Q: A lone arginine stands out among the leucines, alanines and aspartates of this site on a bacterial VapC family toxin, part of a type II toxin-antitoxin system.

The target sequence is: MRLLLDTNVLLWTLAGSPRIDSVRELILSEESEIFVSTASWWEIAIKASIGKLDADVKTLRIAANDSGFFDLPVLGVHTETLSNLPLLHRDPFDRLIVAQAITEPMRLLTSDAALGAYSALVHRI

The starting nanobody is: QLQLVESGGGLVQAGGSMRLSCAASRNPFPIYMGWHRQAPGKQRELVAKIIAFRPNYADSVKGRFTISRDNTKNTVYLQMNSLKVEDTAVYYCAAITMSSPTLYWGQGTQVTVSS

This is the structural model for those sequences.
Amino acid sequence: MRLLLDTNVLLWTLAGSPRIDSVRELILSEESEIFVSTASWWEIAIKASIGKLDADVKTLRIAANDSGFFDLPVLGVHTETLSNLPLLHRDPFDRLIVAQAITEPMRLLTSDAALGAYSALVHRI
Amino acid sequence: QLQLVESGGGLVQAGGSMRLSCAASRNPFPIYMGWHRQAPGKQRELVAKIIAFRPNYADSVKGRFTISRDNTKNTVYLQMNSLKVEDTAVYYCAAITMSSPTLYWGQGTQVTVSS
């Protein structure tokens, strides 16, 4: 199963947070392939640069790679899907990540209740 | 600054068992926690690590040692079974936080396996 993590779920997974306990077994399954969007790395970099998050993107990318997570680059086709999404949610990173999940397709793991309205592929944790 | 508090260790007979604990005393949560060991006259070597709840082990301890993490206590454990004299070493807890590639070390705890 191909799983896409949103930015918060990514950070919680790498940090071993109990917040991902409901999906821990799914994330750890050998049959799961875990993907991380470049949009999440960009969001982390922005938040770090403005002091909203104490994080080093290089350190986090190394940890994700060591955990066997795959990078998912943002491609033009993802933006085509994004342009067709209704404006139910204003966070541009989340909307792009949802569009990627729909396009590939992948199951998106998120804690954000608002994203569930976009697609049955959204798994609220 | 991240601080690591180790407990466990001591003297154990070959074939015995021992459990080491390491608590991280500060936020942010470590993204990596692990155990390394250093025998006299040897280089420090990785024993076990856990990232994103995935354990990895050195070949010399696979099937005998188990690393686990308690998400609620920010604590990592090393269960050591079927201990051998060659497992005798100072065992160090190690961690990396999300904010820096710096590896933080505990003070170490001696494990001595007698025959």

With each chain numbered sequentially, not by an antibody scheme, how do they meet?

A: That arginine, target Arg24, joins Gly16, Ile20 and Leu28 around binder Phe53 in CDR2. Binder Ile31 in CDR1 rests on target Leu14, Ala15 and Leu60. In CDR3, Met98 touches target Leu60 and shares a backbone hydrogen bond with target Asp56. All structures here, and every gain, loss or tie, are computed rather than measured.

Q: What does the binder edit Pro30Phe/Phe53Leu do?

A: The variant ranks better and becomes the parent. Leu53 gives up target Gly16 but adds Thr13 and Ile27, suggesting that a branched aliphatic chain fits this patch better than a flat ring. Position 30 in CDR1 only grazes target Leu14 and Ala15 either way, though its contribution cannot be separated.

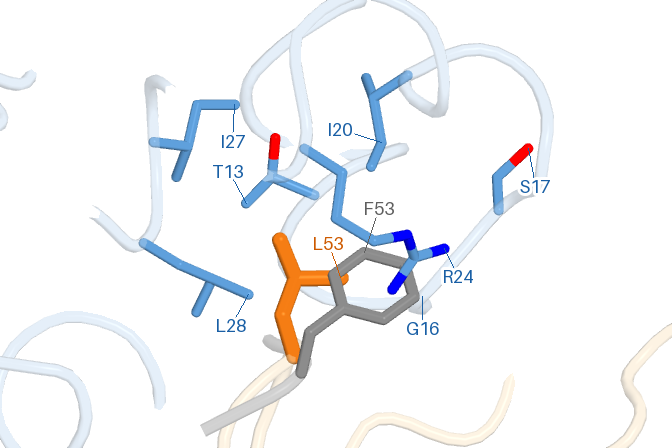
Phe53Leu, with the old side chain gray, the new one orange and target residues blue, including Thr13, Arg24 and Ile27. Dashes in these pictures mark polar contacts in a single prediction; the text follows the consensus of the predictions, so the two can differ.

Q: What about Ile31Gln/Ala52Tyr?

A: It ranks far worse. In the parent, Ile31 contacts target Leu14, Thr59 and Ala63, and Ala52 in CDR2 also meets Leu14. Added polarity or bulk may disturb that packing, but no reliable pose emerges to check.

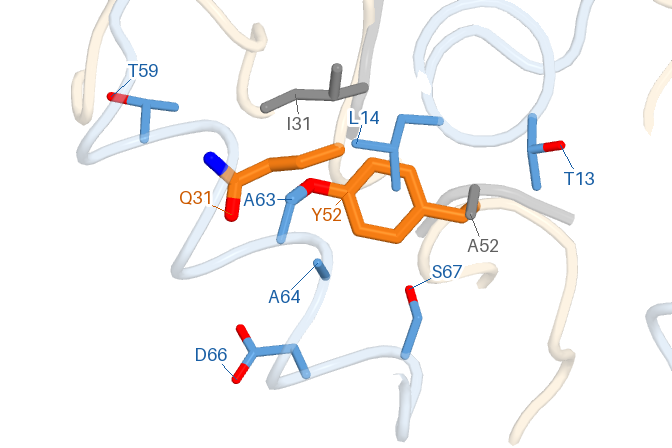
Ile31Gln/Ala52Tyr near target Leu14, Thr59 and Ala63.

Q: And Met98Ile/Ser99Asp, in CDR3?

A: Predicted binding is much weaker. Both positions keep their partners, so the contacts do not explain it. One possibility is that Asp99 is repelled by target Asp54, which it touches.

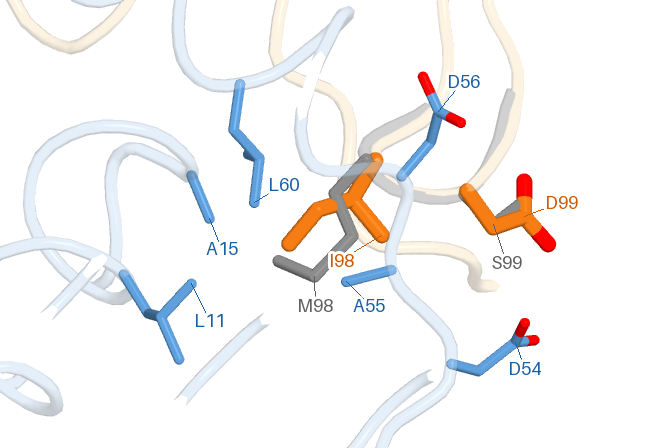
Met98Ile/Ser99Asp beside target Asp54, Asp56 and Leu60.

Q: How does Ile31Leu/Ala52Asp fare?

A: It underperforms badly in silico, and the complex cannot be modelled with confidence. A carboxylate where alanine meets hydrophobic target Leu14 could be costly, as could the altered branching at binder position 31.

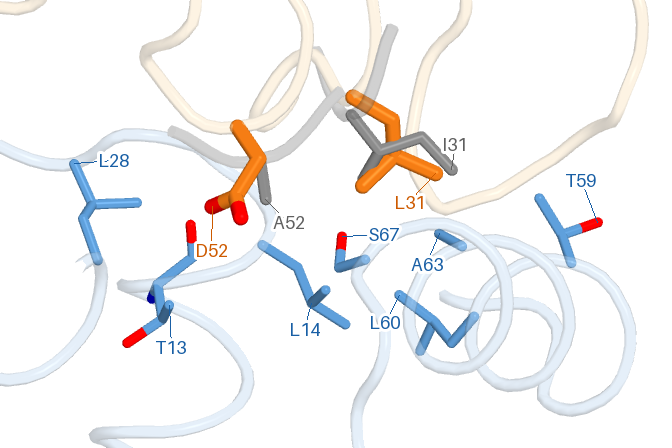
Ile31Leu/Ala52Asp near target Leu14, Leu60 and Ala63.

Q: What happens with Leu53Phe/Met98Leu?

A: This ranks far worse. The ring at 53 gains target Gly16 and Ser17 but loses Ile27, while Leu98 keeps methionine's contacts and adds target Ala55. Binder Ile31 also leaves target Ala63, so the new contacts may come at the expense of overall fit.

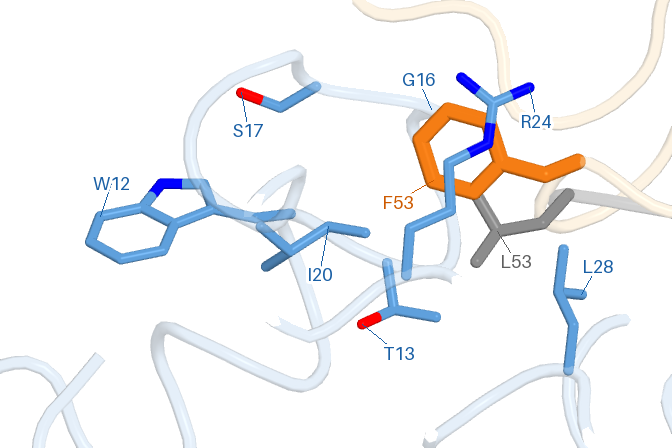
Leu53Phe among target Gly16, Ser17, Ile20 and Arg24.

Q: And Ile31Pro/Leu53Asn?

A: The pair is predicted to impair binding severely, with no dependable pose. Asparagine plausibly makes a poor substitute for leucine against target Ile20, Ile27 and Leu28, but this variant cannot separate that from the proline's effect.

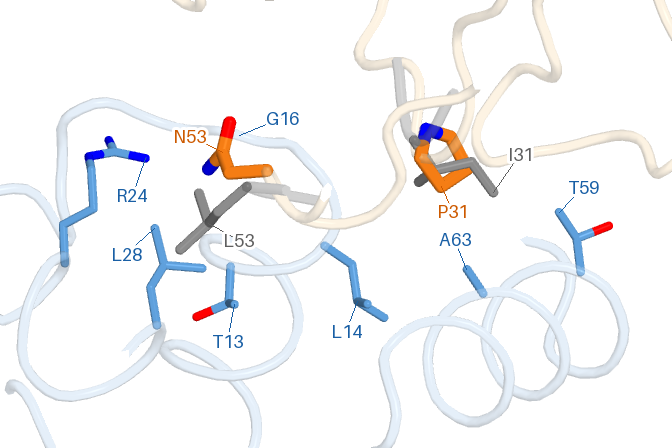
Ile31Pro/Leu53Asn near target Leu14, Arg24 and Leu28.

Q: What comes of Ala52Thr/Leu53Glu?

A: Predicted binding is far weaker. Glu53 forms a salt bridge with target Arg24 but loses Thr13, Ile20 and Ile27. Thr52 exchanges target Leu14 for Thr13 and a hydrogen bond to Ser67. The polar gains apparently do not repay the lost hydrophobic packing.

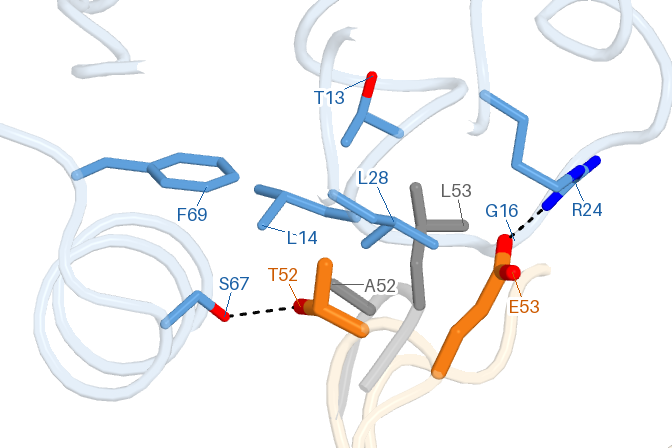
Ala52Thr/Leu53Glu beside target Thr13, Arg24 and Ser67.

Q: How about Leu53Ile/Met98Phe?

A: It outperforms the parent in silico, and both edits carry forward. Ile53 keeps leucine's partners. Phe98 retains target Leu60 and the backbone bond to Asp56, and spreads onto Leu11, Leu14, Ala15 and Ala55, while binder Ile31 lets go of Leu14. The ring seems to fill a hydrophobic hollow, though either edit may contribute.

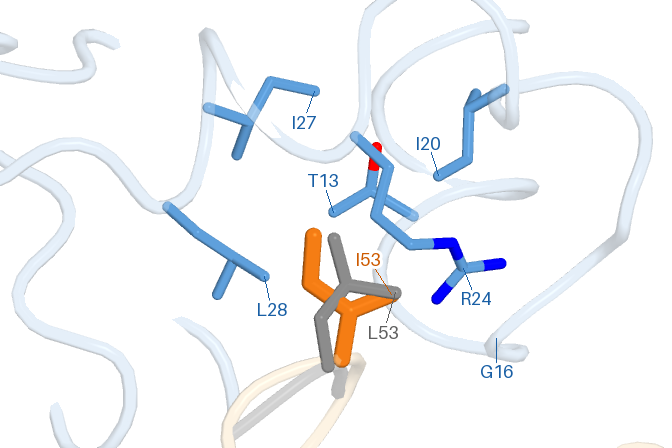
Leu53Ile among target Thr13, Ile20, Arg24, Ile27 and Leu28.

Q: What does Ile51Leu/Ile53Phe give?

A: A variant that ranks worse. Leu51 in CDR2 keeps target Asp66 but loses Ala63, and Phe53 adds target Gly16. Binder Phe29 and Asn71 both lose hold of target Ala15, perhaps because the larger ring shifts the nanobody.

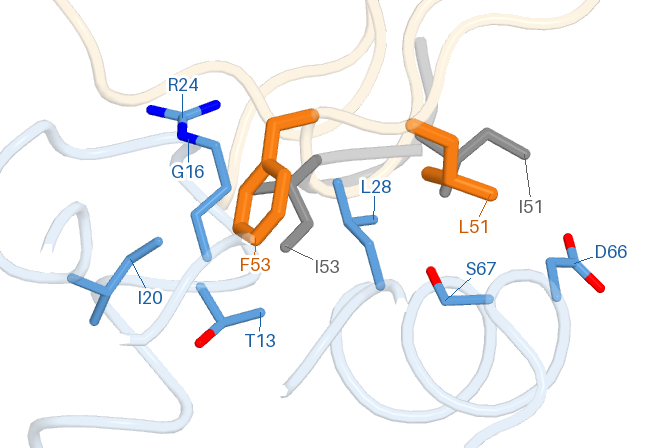
Ile51Leu/Ile53Phe near target Gly16, Arg24 and Asp66.

Q: And Ile53Pro/Ser99Met?

A: Predicted binding drops sharply. Of the target patch around Ile53, proline reaches only Leu28. Met99 adds target Ala55 to Asp54, which seems small compensation for leaving so much nonpolar surface uncovered.

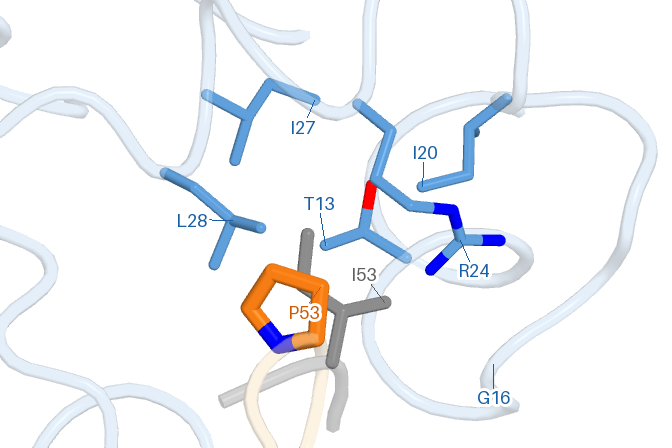
Ile53Pro with target Ile20, Arg24, Ile27 and Leu28.

Q: What about Phe29Asp/Ile31Pro, in CDR1?

A: This is predicted to improve binding and becomes the parent. Position 29 still touches target Ala15, while 31 moves from target Ala63 to Leu60. Binder Ile51 and Arg54 gain hydrogen bonds to target Ser67. Proline may settle the loop, although the edits are not isolated. Its acceptance here points to Asn53 as the likelier problem in Ile31Pro/Leu53Asn, albeit in a different parent.

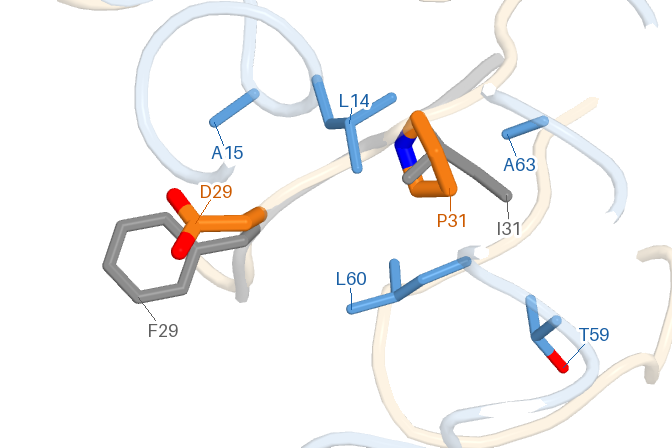
Phe29Asp/Ile31Pro beside target Ala15, Leu60 and Ala63.

Q: How does Ile51Leu/Leu103Gln compare?

A: It ranks about the same, so the parent stays. Leu51 keeps target Ala63 and Asp66 and leans on Ser67 instead of hydrogen bonding to it. Position 103 in CDR3 has no consistent contact either way. This tolerance suggests that Phe53 is the costlier part of Ile51Leu/Ile53Phe.

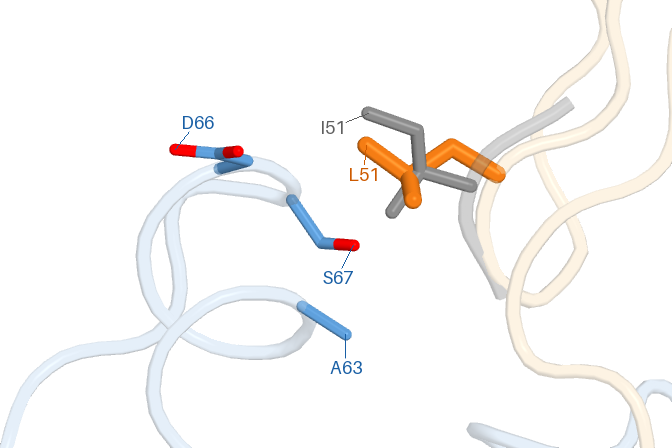
Ile51Leu against target Ala63, Asp66 and Ser67.

Q: And Pro55Ile/Asn56Thr, in CDR2?

A: Predicted binding is essentially unchanged, and the edits are not kept. Neither position steadily engages the target before or after, which probably explains the tolerance.

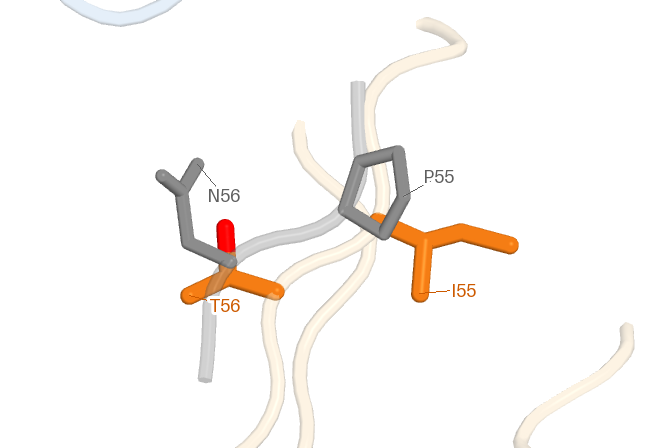
Pro55Ile/Asn56Thr, with no target residue near enough to draw.

Q: What follows from Asp29Val/Ser100Thr?

A: The variant underperforms in silico. Val29 still meets target Ala15, and position 100 in CDR3 still only brushes target Asp56 and Thr59. The contacts offer no explanation.

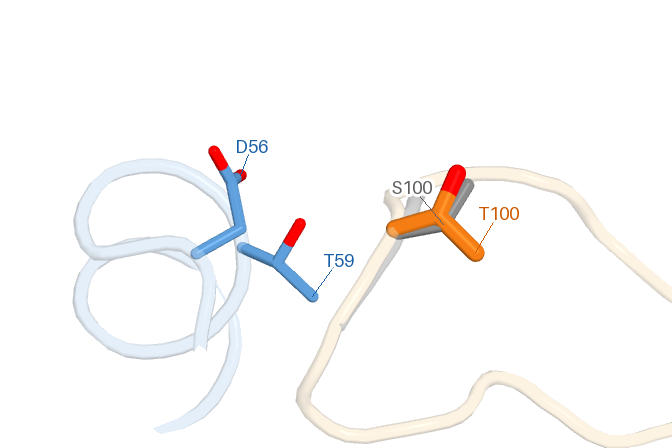
Ser100Thr near target Asp56 and Thr59.

Q: What about Ala52Thr/Ser99His?

A: It ranks far worse. Thr52 keeps target Leu14 and adds Ala63 and a hydrogen bond to Ser67, while His99 stays on target Asp54. Binder Phe98, however, loses target Leu11. Extra bulk at either edited position may keep the interface from closing.

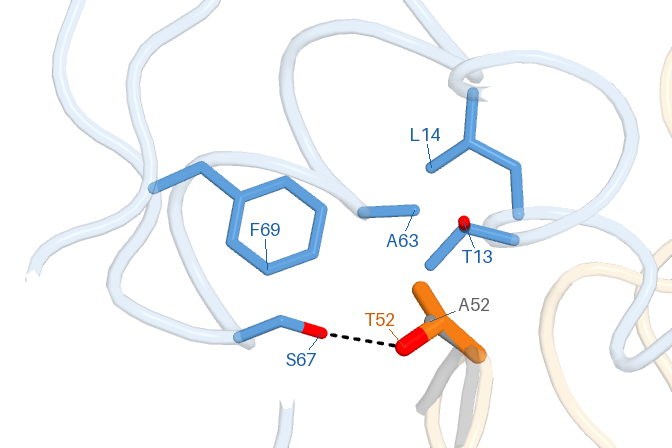
Ala52Thr among target Leu14, Ala63 and Ser67.

Q: And Pro55Ile/Ser100Gly?

A: It comes out about level with the parent, which is retained. Position 55 remains free of steady contact, and Gly100, like serine, only skims target Asp56 and Thr59. Binder Ser99 loses target Asp54 at no evident cost.

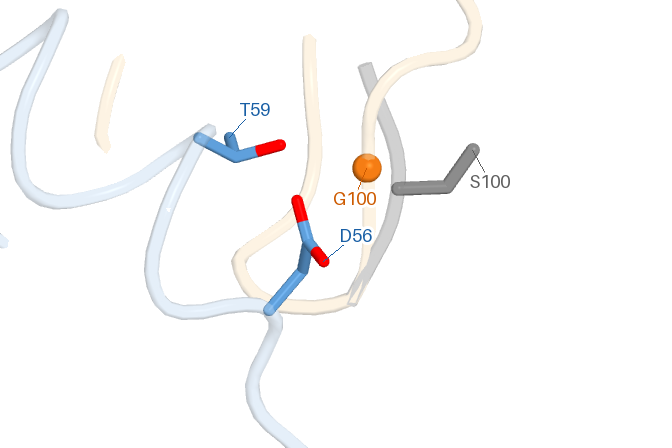
Ser100Gly near target Asp56 and Thr59.

Q: How does Phe30Met/Phe98Val do?

A: It is predicted to impair binding greatly. Val98 keeps target Leu60 and the backbone bond to Asp56 but no longer reaches Leu11, Leu14, Ala15 or Ala55. Position 30 remains marginal, so the emptied hollow is the likelier cause.

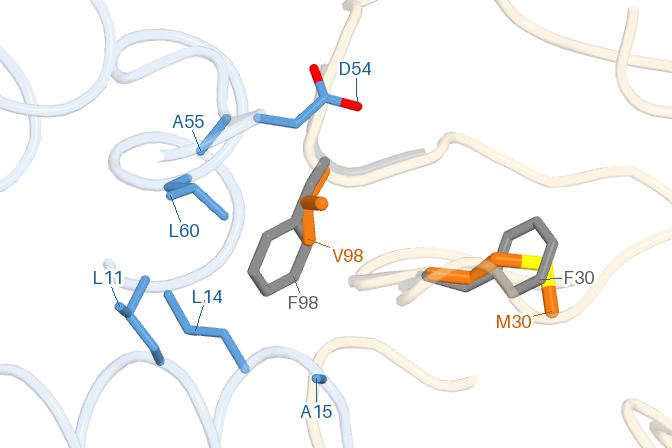
Phe30Met/Phe98Val with target Leu11, Leu14, Ala15 and Leu60.

Q: What happens with Pro31Leu/Pro101Asn?

A: Predicted binding is much weaker. Leu31 adds target Leu14, Thr59 and Ala63, but binder Ile51 loses Ala63, and the hydrogen bonds from CDR2 to target Ser67 disappear. Leucine may crowd the neighbouring loop. Position 101 in CDR3 hardly meets the target, though removing either proline could loosen the backbone.

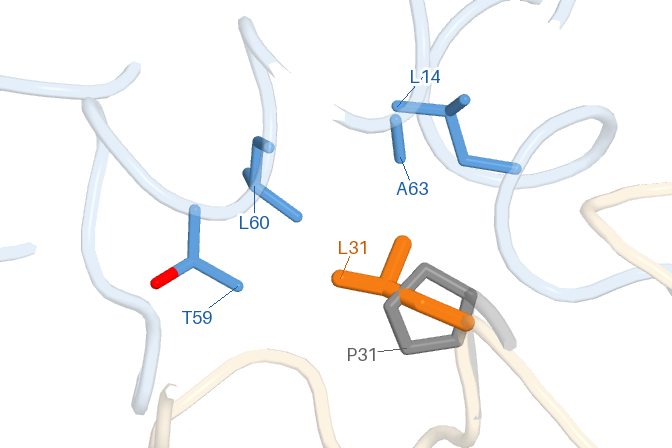
Pro31Leu beside target Leu14, Thr59, Leu60 and Ala63.

Q: And Phe98Gln/Ser100Gly?

A: This ranks worse. Gln98 keeps target Asp56 and Leu60 and hydrogen bonds to the backbone of Asp54, but forfeits the ring's other packing. Gly100 stays peripheral and is tolerated in Pro55Ile/Ser100Gly, so losing the ring probably accounts for the decline.

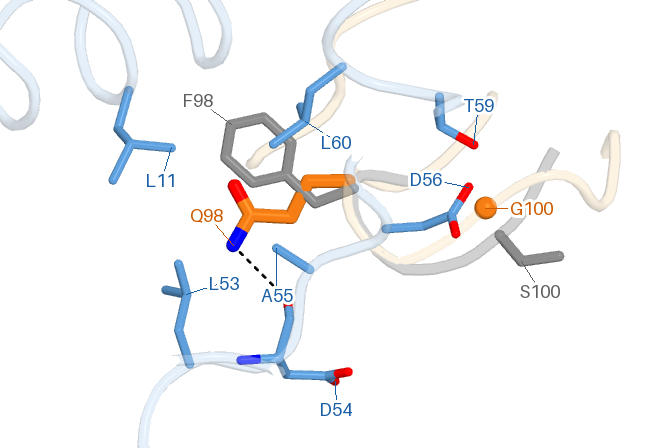
Phe98Gln/Ser100Gly near target Asp54, Asp56 and Leu60.

Q: Which design is best overall?

A: The one carrying Phe29Asp/Pro30Phe/Ile31Pro/Phe53Ile/Met98Phe, which ranks far better than the start and has a confidently predicted interface.

Its sequence is: QLQLVESGGGLVQAGGSMRLSCAASRNPDFPYMGWHRQAPGKQRELVAKIIAIRPNYADSVKGRFTISRDNTKNTVYLQMNSLKVEDTAVYYCAAITFSSPTLYWGQGTQVTVSS

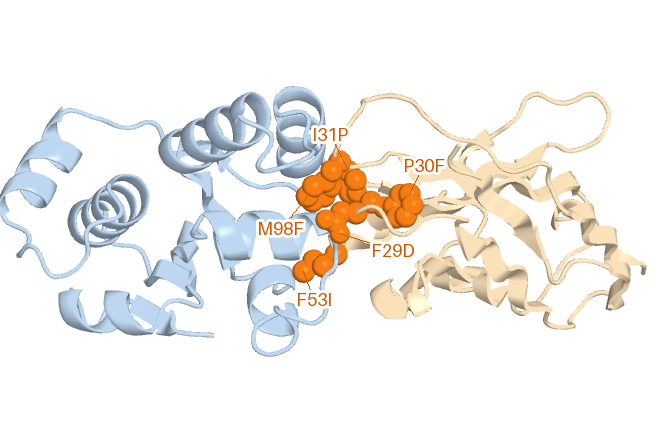
The final complex, with the target pale blue, the binder pale orange and side chains that differ from the start as orange spheres.

Q: What does this target want from a binder?

A: The predictions favor two hydrophobic anchors of different shape. Binder position 53 suits isoleucine or leucine against target Thr13, Ile20, Arg24, Ile27 and Leu28. Position 98 suits phenylalanine, covering target Leu11, Leu14, Ala15, Ala55 and Leu60 while its backbone pairs with Asp56. Around them, the favored binder has Asp29, Phe30 and Pro31 in CDR1, an aliphatic residue at 51, and small residues at 52 and 99. Positions 55, 56 and 103 appear tolerant.

Because the edits come in pairs, individual preferences remain inferences. Still, the predictions argue against aromatic, polar or proline residues at 53, smaller or polar ones at 98, and bulk or negative charge at 52 and 99. They also discourage trading hydrophobic fit for a hydrogen bond or salt bridge, even with target Arg24.